Reshaping a nanobody against a sugar epimerase

Our target is dTDP-4-dehydrorhamnose 3,5-epimerase from Flavobacteriaceae: MQFIETGFKDLWLIEPDIFQDQRGYFFEAFNAKEFKKSTGIDTVFVQQNQSKSTNNVLRGMHLQIGEAAQAKLVHILKGKVLDVVVDLRRGEPTFGNYYSVELSGENQRQLYVPRGMAHGFLVLEEDTLFTYSCDNYYNPQAELTLRYDDSDIQIEWPKLEGLKLSPKDQAGLDLKKVLEKMYG

Our starting binder is this nanobody, numbered sequentially: EVQLVESGGGLVQPGGSLRLSCAASGRTSNVNVMGWYRQAPGKGRELVAGISARTGLAGYADSVKGRFTISRDNAKNTLYLQMNSLRPEDTAVYYCAFLVLLEVGDIYRLYPYWGQGTLVTVSS

A model of the two together, with the target as the first chain:
Amino acid sequence: MQFIETGFKDLWLIEPDIFQDQRGYFFEAFNAKEFKKSTGIDTVFVQQNQSKSTNNVLRGMHLQIGEAAQAKLVHILKGKVLDVVVDLRRGEPTFGNYYSVELSGENQRQLYVPRGMAHGFLVLEEDTLFTYSCDNYYNPQAELTLRYDDSDIQIEWPKLEGLKLSPKDQAGLDLKKVLEKMYG
Amino acid sequence: EVQLVESGGGLVQPGGSLRLSCAASGRTSNVNVMGWYRQAPGKGRELVAGISARTGLAGYADSVKGRFTISRDNAKNTLYLQMNSLRPEDTAVYYCAFLVLLEVGDIYRLYPYWGQGTLVTVSS
């Protein structure tokens, strides 16, 4: 496993060592010993989620606040997404900035998203299988949704022709309201 | 590429104030974060304050929160650090930094461009 610093604290891009032959491929998708050694992060994943999405689905930008805050390890089993995280941690130099990366079944890249970042993704292929492991349980009372098209963050999404969003994600809060709910 | 020049350091008594300036020149169009770092003798370089180029949101290290204010003047391409209620532990060389997302092999990473630093000494 190769651990790539993004320049955002505790936000890690992870590339697998893939062993491939005529039968297919094998790799270690997660190794807790290597993860702790390379990142210094001591975490236990307690919940794993999976979704299958059609092309042009956008989900996000989600986080849980307070004691229900979540770190996530994101992995696409099949298909392709543009994965995007927004840094909402006031103690970081990257506060108010976003990071984006393509994750796919072809590249098998994973993204470790620390607590305090809002997470979303745009599906770029049909039947994309999106998975992530969390270090804390789902708590709907602690969930906030930042607008994917927030006018201050200005995430540079690819062309969004035929975009599909849930009502919750369409009704996402602007940055100011999210920060008020996080920090009072 | 990006060139950064700090000024405004000096000797000040505990409880005093200083204002640091950082003049930027060169290619600044890809800057994501503009920030101040400091390095005390025998210690590593640490973040003091940063401001997002996109949003103008400012973040502060806990040790300076409430005492220091980062700001910018886009017309002058200048970054400021107002330091109030200075303490002896604030003694350090202060560096201006511009963080730029650079693409290397289709992966983005933040890369810092540094100024040469300005010394701040807080002593009675």
């Amino acid at each position: 496993m190769q651990f790539i610093e993004t320049g955002f604290k505790d936000l890690w891009l992870i590339e697998p060592d893939i062993f491939q032959d005529q039968r297919g491929y094998f790799f270690e998708a997660f190794n807790a010993k290597e993860f702790k050694k390379s990142t210094g992060i001591d975490t236990v994943f307690v919940q794993q989620n999976q979704s299958k999405s059609t092309n042009n689905v956008l989900r996000g930008m989600h986080l849980q606040i307070g004691e229900a805050a979540q770190a996530k390890l994101v992995h696409i089993l099949k298909g392709k997404v543009l994965d995007v995280v927004v840094d909402l941690r006031r103690g970081e130099p990257t506060f108010g900035n976003y990071y984006s990366v393509e994750l796919s079944g072809e590249n098998q890249r994973q993204l470790y998203v620390p607590r305090g970042m809002a997470h979303g993704f745009l599906v770029l292929e049909e039947d994309t299988l999106f998975t992530y492991s969390c270090d804390n349980y789902y708590n709907p009372q602690a969930e906030l949704t930042l607008r994917y098209d927030d006018s201050d963050i200005q995430i540079e999404w690819p062309k969004l022709e035929g975009l599909k969003l849930s009502p919750k994600d369409q009704a996402g809060l602007d940055l100011k309201k999210v920060l008020e709910k996080m920090y009072g | 590429e990006v060139q950064l020049v700090e000024s405004g350091g000096g000797l000040v008594q505990p409880g005093g104030s200083l204002r640091l300036s950082c003049a930027a020149s060169g290619r600044t169009s890809n800057v994501n974060v503009m920030g101040w770092y400091r390095q005390a003798p025998g210690k590593g370089r640490e973040l003091v304050a940063g401001i997002s180029a996109r949003t103008g949101l400012a973040g502060y290290a806990d040790s300076v929160k409430g005492r220091f204010t980062i700001s910018r003047d886009n017309a002058k391409n200048t970054l400021y650090l107002q330091m109030n209620s200075l303490r002896p532990e604030d003694t350090a060389v202060y560096y201006c930094a511009f963080l730029v997302l650079l693409e290397v092999g289709d992966i983005y990473r933040l890369y810092p461009y540094w100024g040469q630093g300005t010394l701040v000494t807080v002593s009675s």

Every structure and binding effect here is computed, and none is measured.

In the first trial, the binder is altered by R54Y. Its predicted grip is thereby greatly loosened. In CDR2, R54 packs against target Y98 and I153 and forms a salt bridge with E156. Tyrosine lacks that charge and flexible reach, and no reliable binding pose emerges.

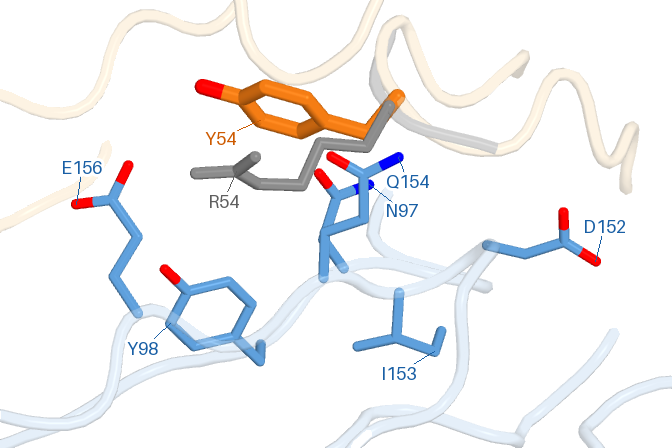
R54Y near target Y98, I153 and E156, with the old side chain gray, the new one orange and target residues blue. The close-ups each come from a single predicted structure, whose polar contacts are dashed; the text goes by what most predictions agree on, which may be fewer bonds.

The D106Y variant, modelled with the target, is seemingly a much weaker binder. This CDR3 aspartate pairs with the target's R109. With tyrosine the complex becomes uncertain, perhaps because a bulky neutral ring cannot replace that salt bridge.

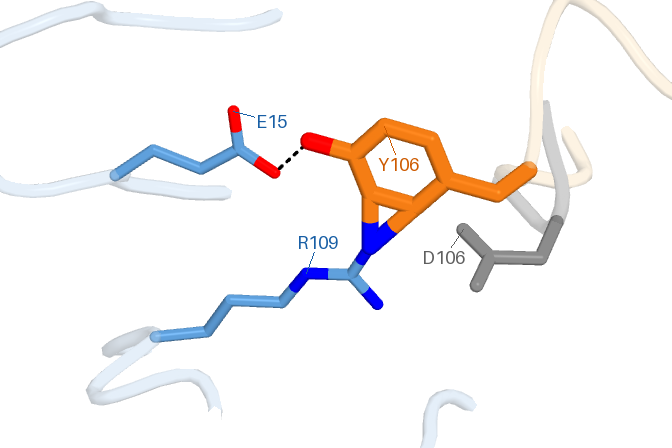
D106Y beside target E15 and R109.

Now, when it comes to L110G, predicted binding gets much worse. L110, also in CDR3, hydrogen-bonds backbone to backbone with target T6 and rests against G7 and F8. Glycine removes the side chain and adds flexibility, and the binder finds no convincing placement.

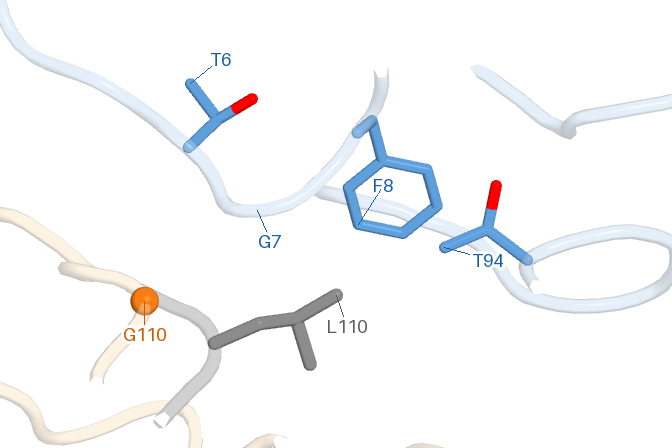
L110G beside target T6, G7 and F8.

Next, L101I on the target: a predicted improvement. This CDR3 leucine only grazes target Y99, and isoleucine makes no consistent contact, so the benefit may be indirect. Binder Y108 now packs on target Y99 and hydrogen-bonds to the S100 backbone. Meanwhile, binder R54 loses its salt bridge, T55 leaves target G96 and I153, and D106 nears the like-charged target E102. We carry L101I forward.

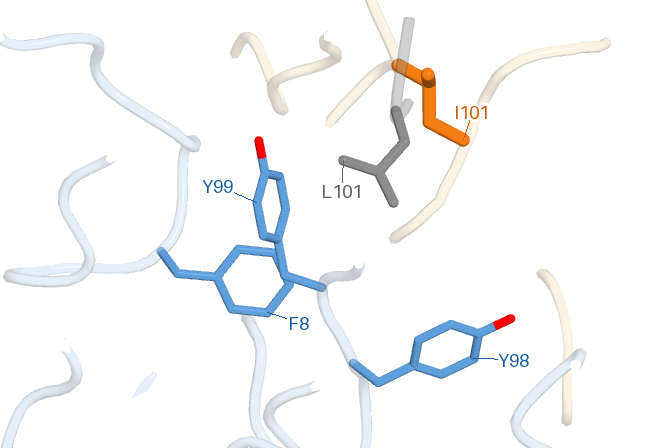
L101I near target F8, Y98 and Y99.

For N32Y, the direction of predicted binding is upward. In CDR1, asparagine hardly reaches target N97, whereas tyrosine packs against it and hydrogen-bonds to the Y98 backbone. That extra reach plausibly explains the gain, though some packing elsewhere is lost. N32Y joins the running best.

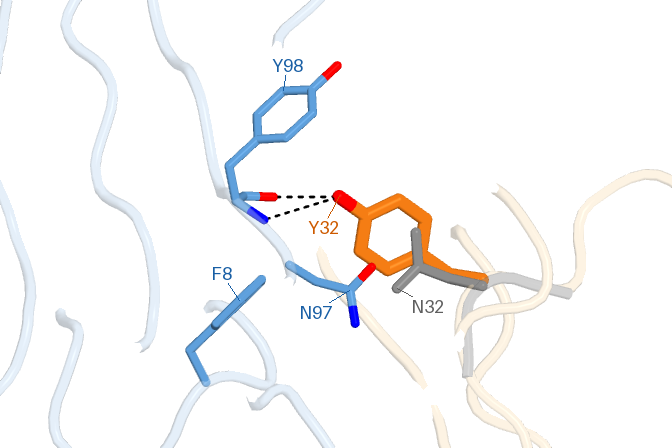
N32Y beside target N97 and Y98.

The binder is next altered by T55S, and its modelled grip loosens. In the running best, this CDR2 threonine leans on target Q154, while serine only brushes G96 and D152. The missing methyl group probably provides useful packing.

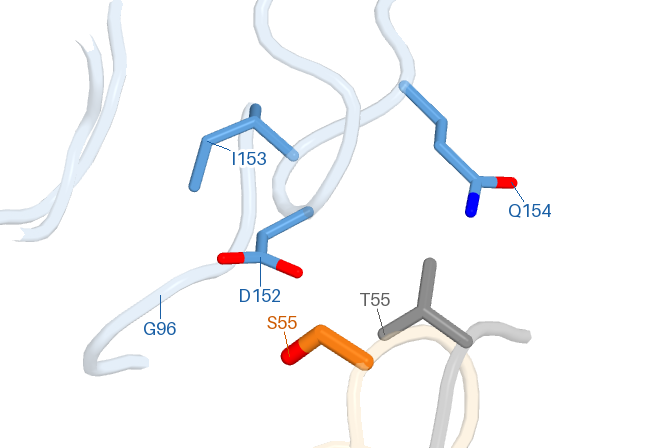
T55S among target G96, D152 and Q154.

The Y108P variant, in the modelled complex, appears far weaker. Proline in this CDR3 position keeps the packing and backbone hydrogen bond with target Y99, but loses the bond to S100. Despite new contacts elsewhere, binder Y37, T55 and L57 lose their packing, suggesting that the rigid ring shifts the whole fit.

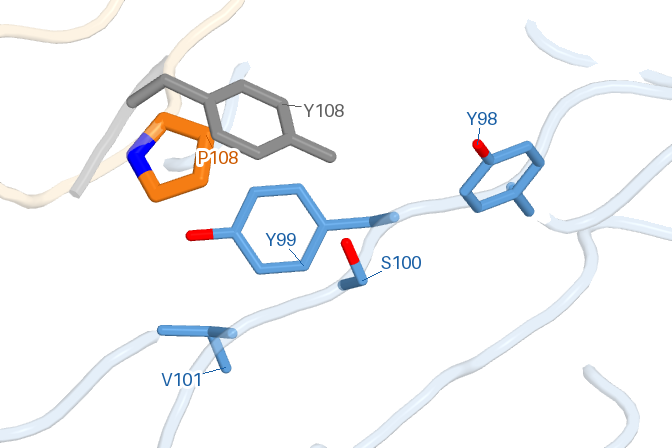
Y108P beside target Y99 and S100.

When it comes to L57Q, expected binding falls sharply. L57 in CDR2 lies against target G96, and with glutamine no dependable pose is found. A glycine exposes its backbone for close packing, which may suit leucine better than an amide that needs polar partners.

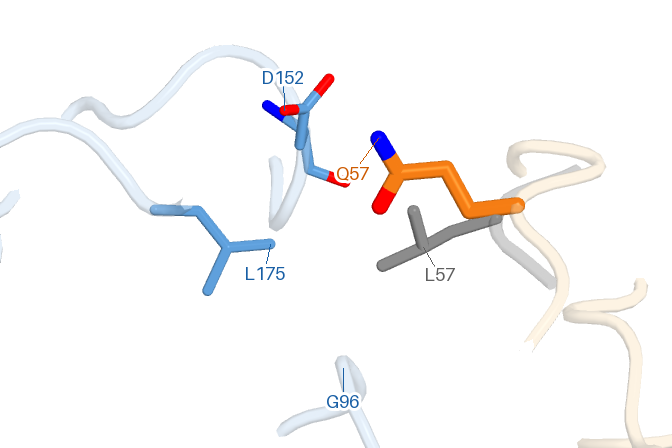
L57Q, overlaid on the earlier pose, near target G96, D152 and L175.

R54D on the target: a large predicted impairment. By now R54 packs on target Y98 and hydrogen-bonds to the backbones of I153 and Q154. Aspartate is short, negative and unable to donate to backbone carbonyls, which may be why its placement is unresolved.

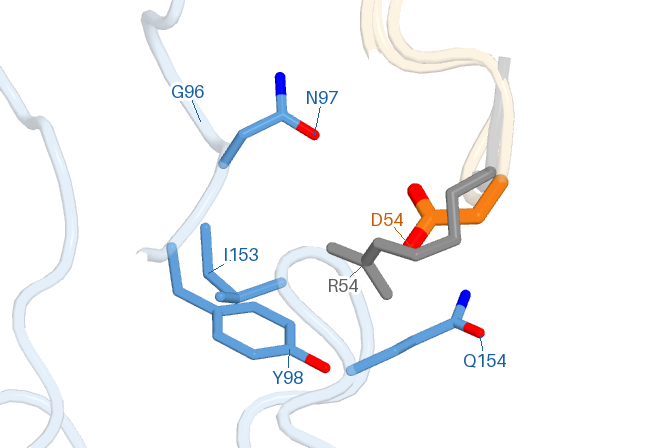
R54D, overlaid on the earlier pose, near target Y98, I153 and Q154.

For L110S, predicted binding heads steeply downward, with no trustworthy pose. Serine could in principle keep the backbone bond to target T6, so the likelier loss is leucine's nonpolar packing against G7 and F8.

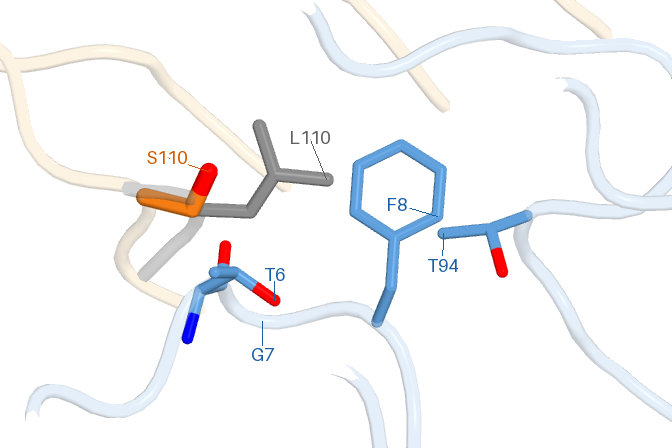
L110S, overlaid on the earlier pose, beside target T6, G7 and F8.

We alter the binder by S52L, and its computed grip slackens greatly. The small CDR2 serine hydrogen-bonds to target N97. Leucine has no hydroxyl and may crowd the site, and the model settles on no clear arrangement.

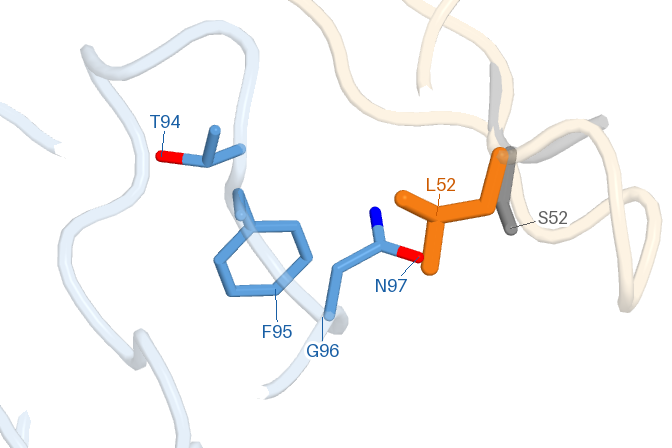
S52L, overlaid on the earlier pose, near target G96 and N97.

The G59V variant, modelled with the target, is seemingly a stronger binder. Glycine at this CDR2 position scarcely meets target F95, but valine packs against both F95 and R90. A compact hydrophobic group apparently fills unused space, and G59V enters the running best.

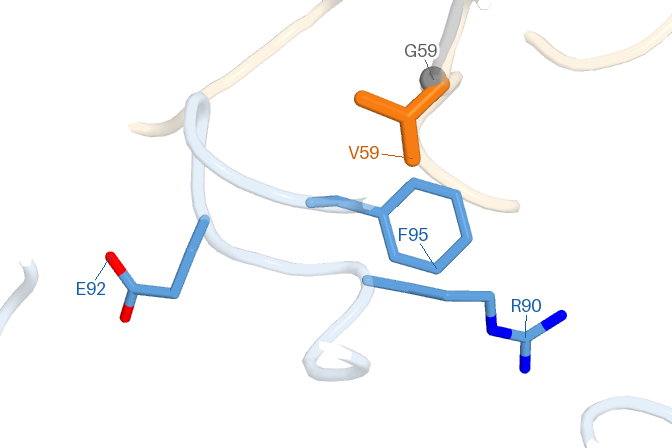
G59V beside target R90 and F95.

Now, with T55Q, predicted binding gets far worse. Threonine's packing on target Q154 gives way to an uncertain complex. Since serine also does worse, this spot seems to prefer threonine's compact, branched shape.

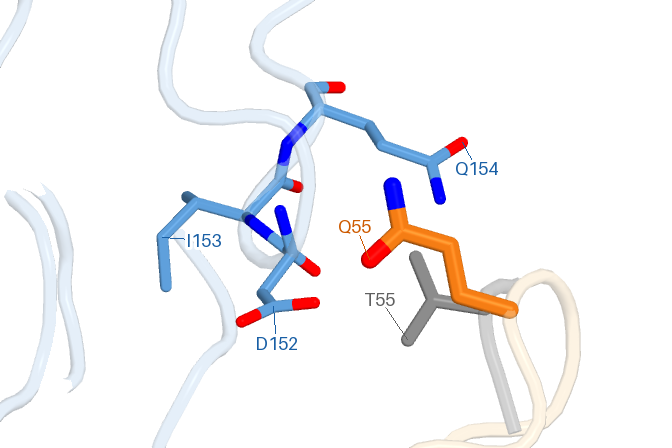
T55Q, overlaid on the earlier pose, near target D152, I153 and Q154.

I107Y on the target: a probable wash in predicted binding. Both side chains at this CDR3 position pack on target I4 and L13, so the ring seems to do the same job. The binder's R109 gains packing on target I4 but loses a salt bridge with E5. The running best keeps isoleucine.

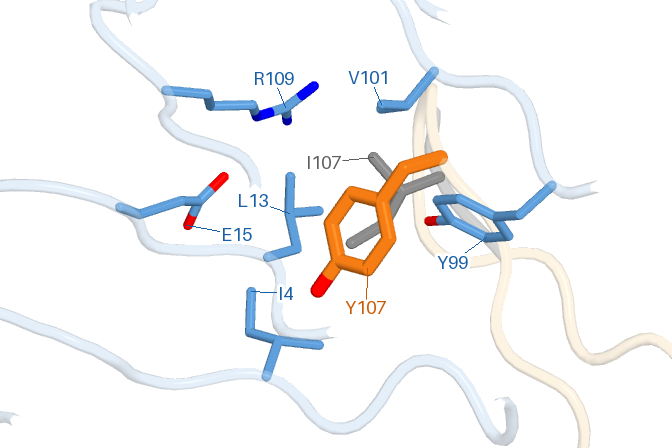
I107Y beside target I4 and L13.

For L57N, the computed direction is sharply downward. Asparagine trades leucine's packing on target G96 for a hydrogen bond to the D152 backbone, while binder V33, L47 and V59 lose contacts with target P93, E92 and R90, respectively. As with glutamine, an amide seems a poor replacement for hydrophobic packing.

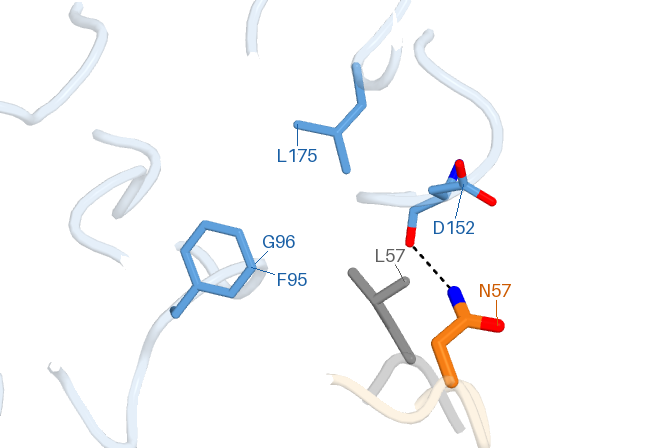
L57N near target F95, G96 and D152.

The binder is altered by L110W, and its predicted hold weakens greatly. Tryptophan keeps leucine's contacts and also reaches target T94, N97 and Y99. However, binder Y32 loses its contacts with target N97 and Y98, and T55 leaves Q154. The large ring may displace Y32, so more contact at one position can cost the interface overall.

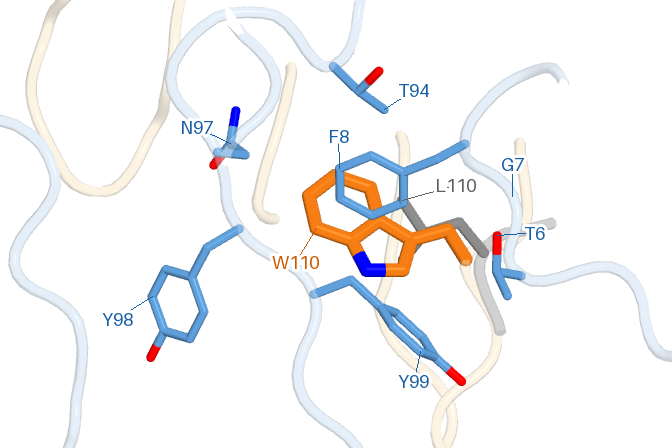
W110 from the L110W substitution among target F8, T94, N97 and Y99.

The Y32H variant looks much weaker in the modelled complex. Histidine only skims target N97 and lacks tyrosine's bond to the Y98 backbone, although binder Y108 picks up a bond there. Like the original asparagine, it is probably too short.

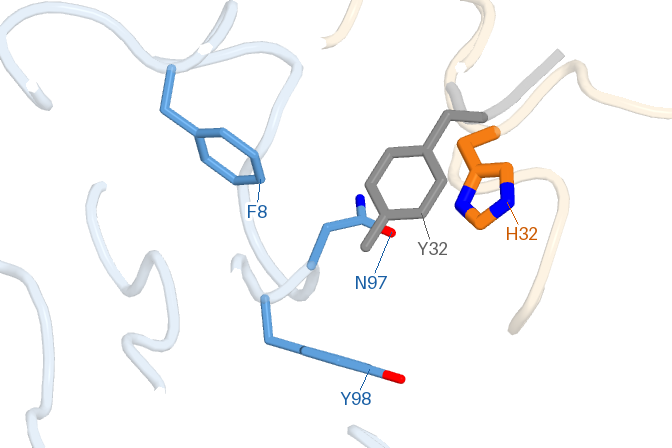
Y32H beside target N97 and Y98.

When it comes to R54W, expected binding gets much worse. Arginine here packs on target Y98 and hydrogen-bonds to N97 and the I153 and Q154 backbones. Tryptophan merely rests against E156. Taken with tyrosine and aspartate, this suggests that the site needs a long, flexible hydrogen-bond donor.

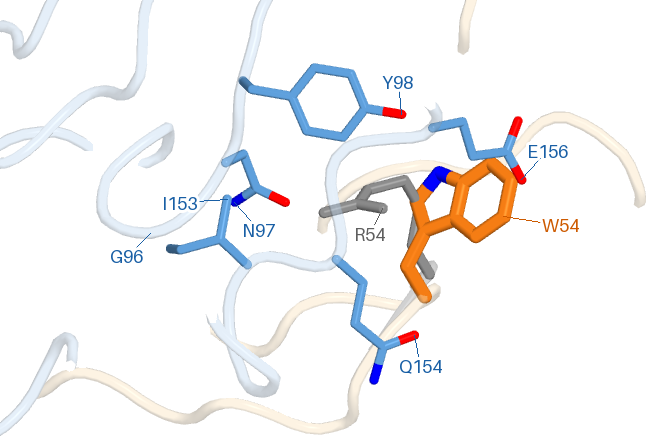
R54W near target N97, Y98, I153, Q154 and E156.

The best design overall carries L101I, N32Y and G59V. It has a confidently modelled interface and is predicted to bind far better than the start: EVQLVESGGGLVQPGGSLRLSCAASGRTSNVYVMGWYRQAPGKGRELVAGISARTGLAVYADSVKGRFTISRDNAKNTLYLQMNSLRPEDTAVYYCAFLVILEVGDIYRLYPYWGQGTLVTVSS

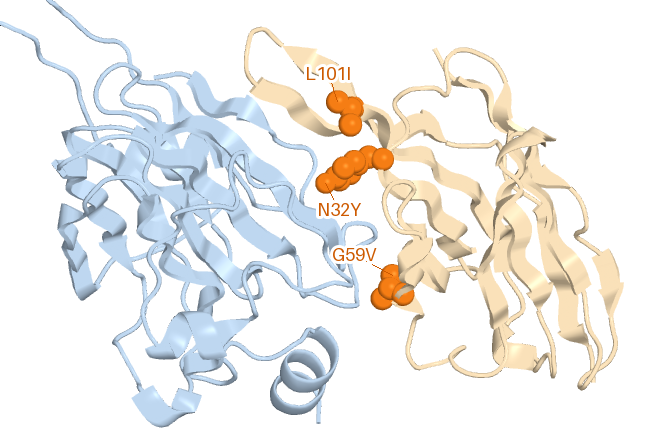
The final complex, with the target pale blue, the binder pale orange and the substituted side chains as orange spheres.

So what does this target want? Around target N97, Y98 and Q154, the predictions favor side chains with the right reach and hydrogen bonds: tyrosine at binder position 32, a small serine at 52, arginine at 54 and threonine at 55. Along the target's R90 to G96 loop, they favor hydrophobic packing from binder L57 and V59, alongside V33, Y37 and L47.

In CDR3, they favor aspartate at 106 facing target R109, tyrosine at 108 along target Y99 and S100, and a medium-sized hydrophobe, leucine, at 110 against target G7 and F8. Binder position 107 accepts isoleucine or tyrosine, and isoleucine at 101 seems to help indirectly.

The predictions argue against amides at binder position 57, proline at 108, rings or an acid at 54, a ring at 106, and shrinking 32 or enlarging 52. At 55 and 110, both smaller and larger replacements fare worse. Here the predicted gains all come from positions that were making little contact, while the established contacts are mostly best preserved.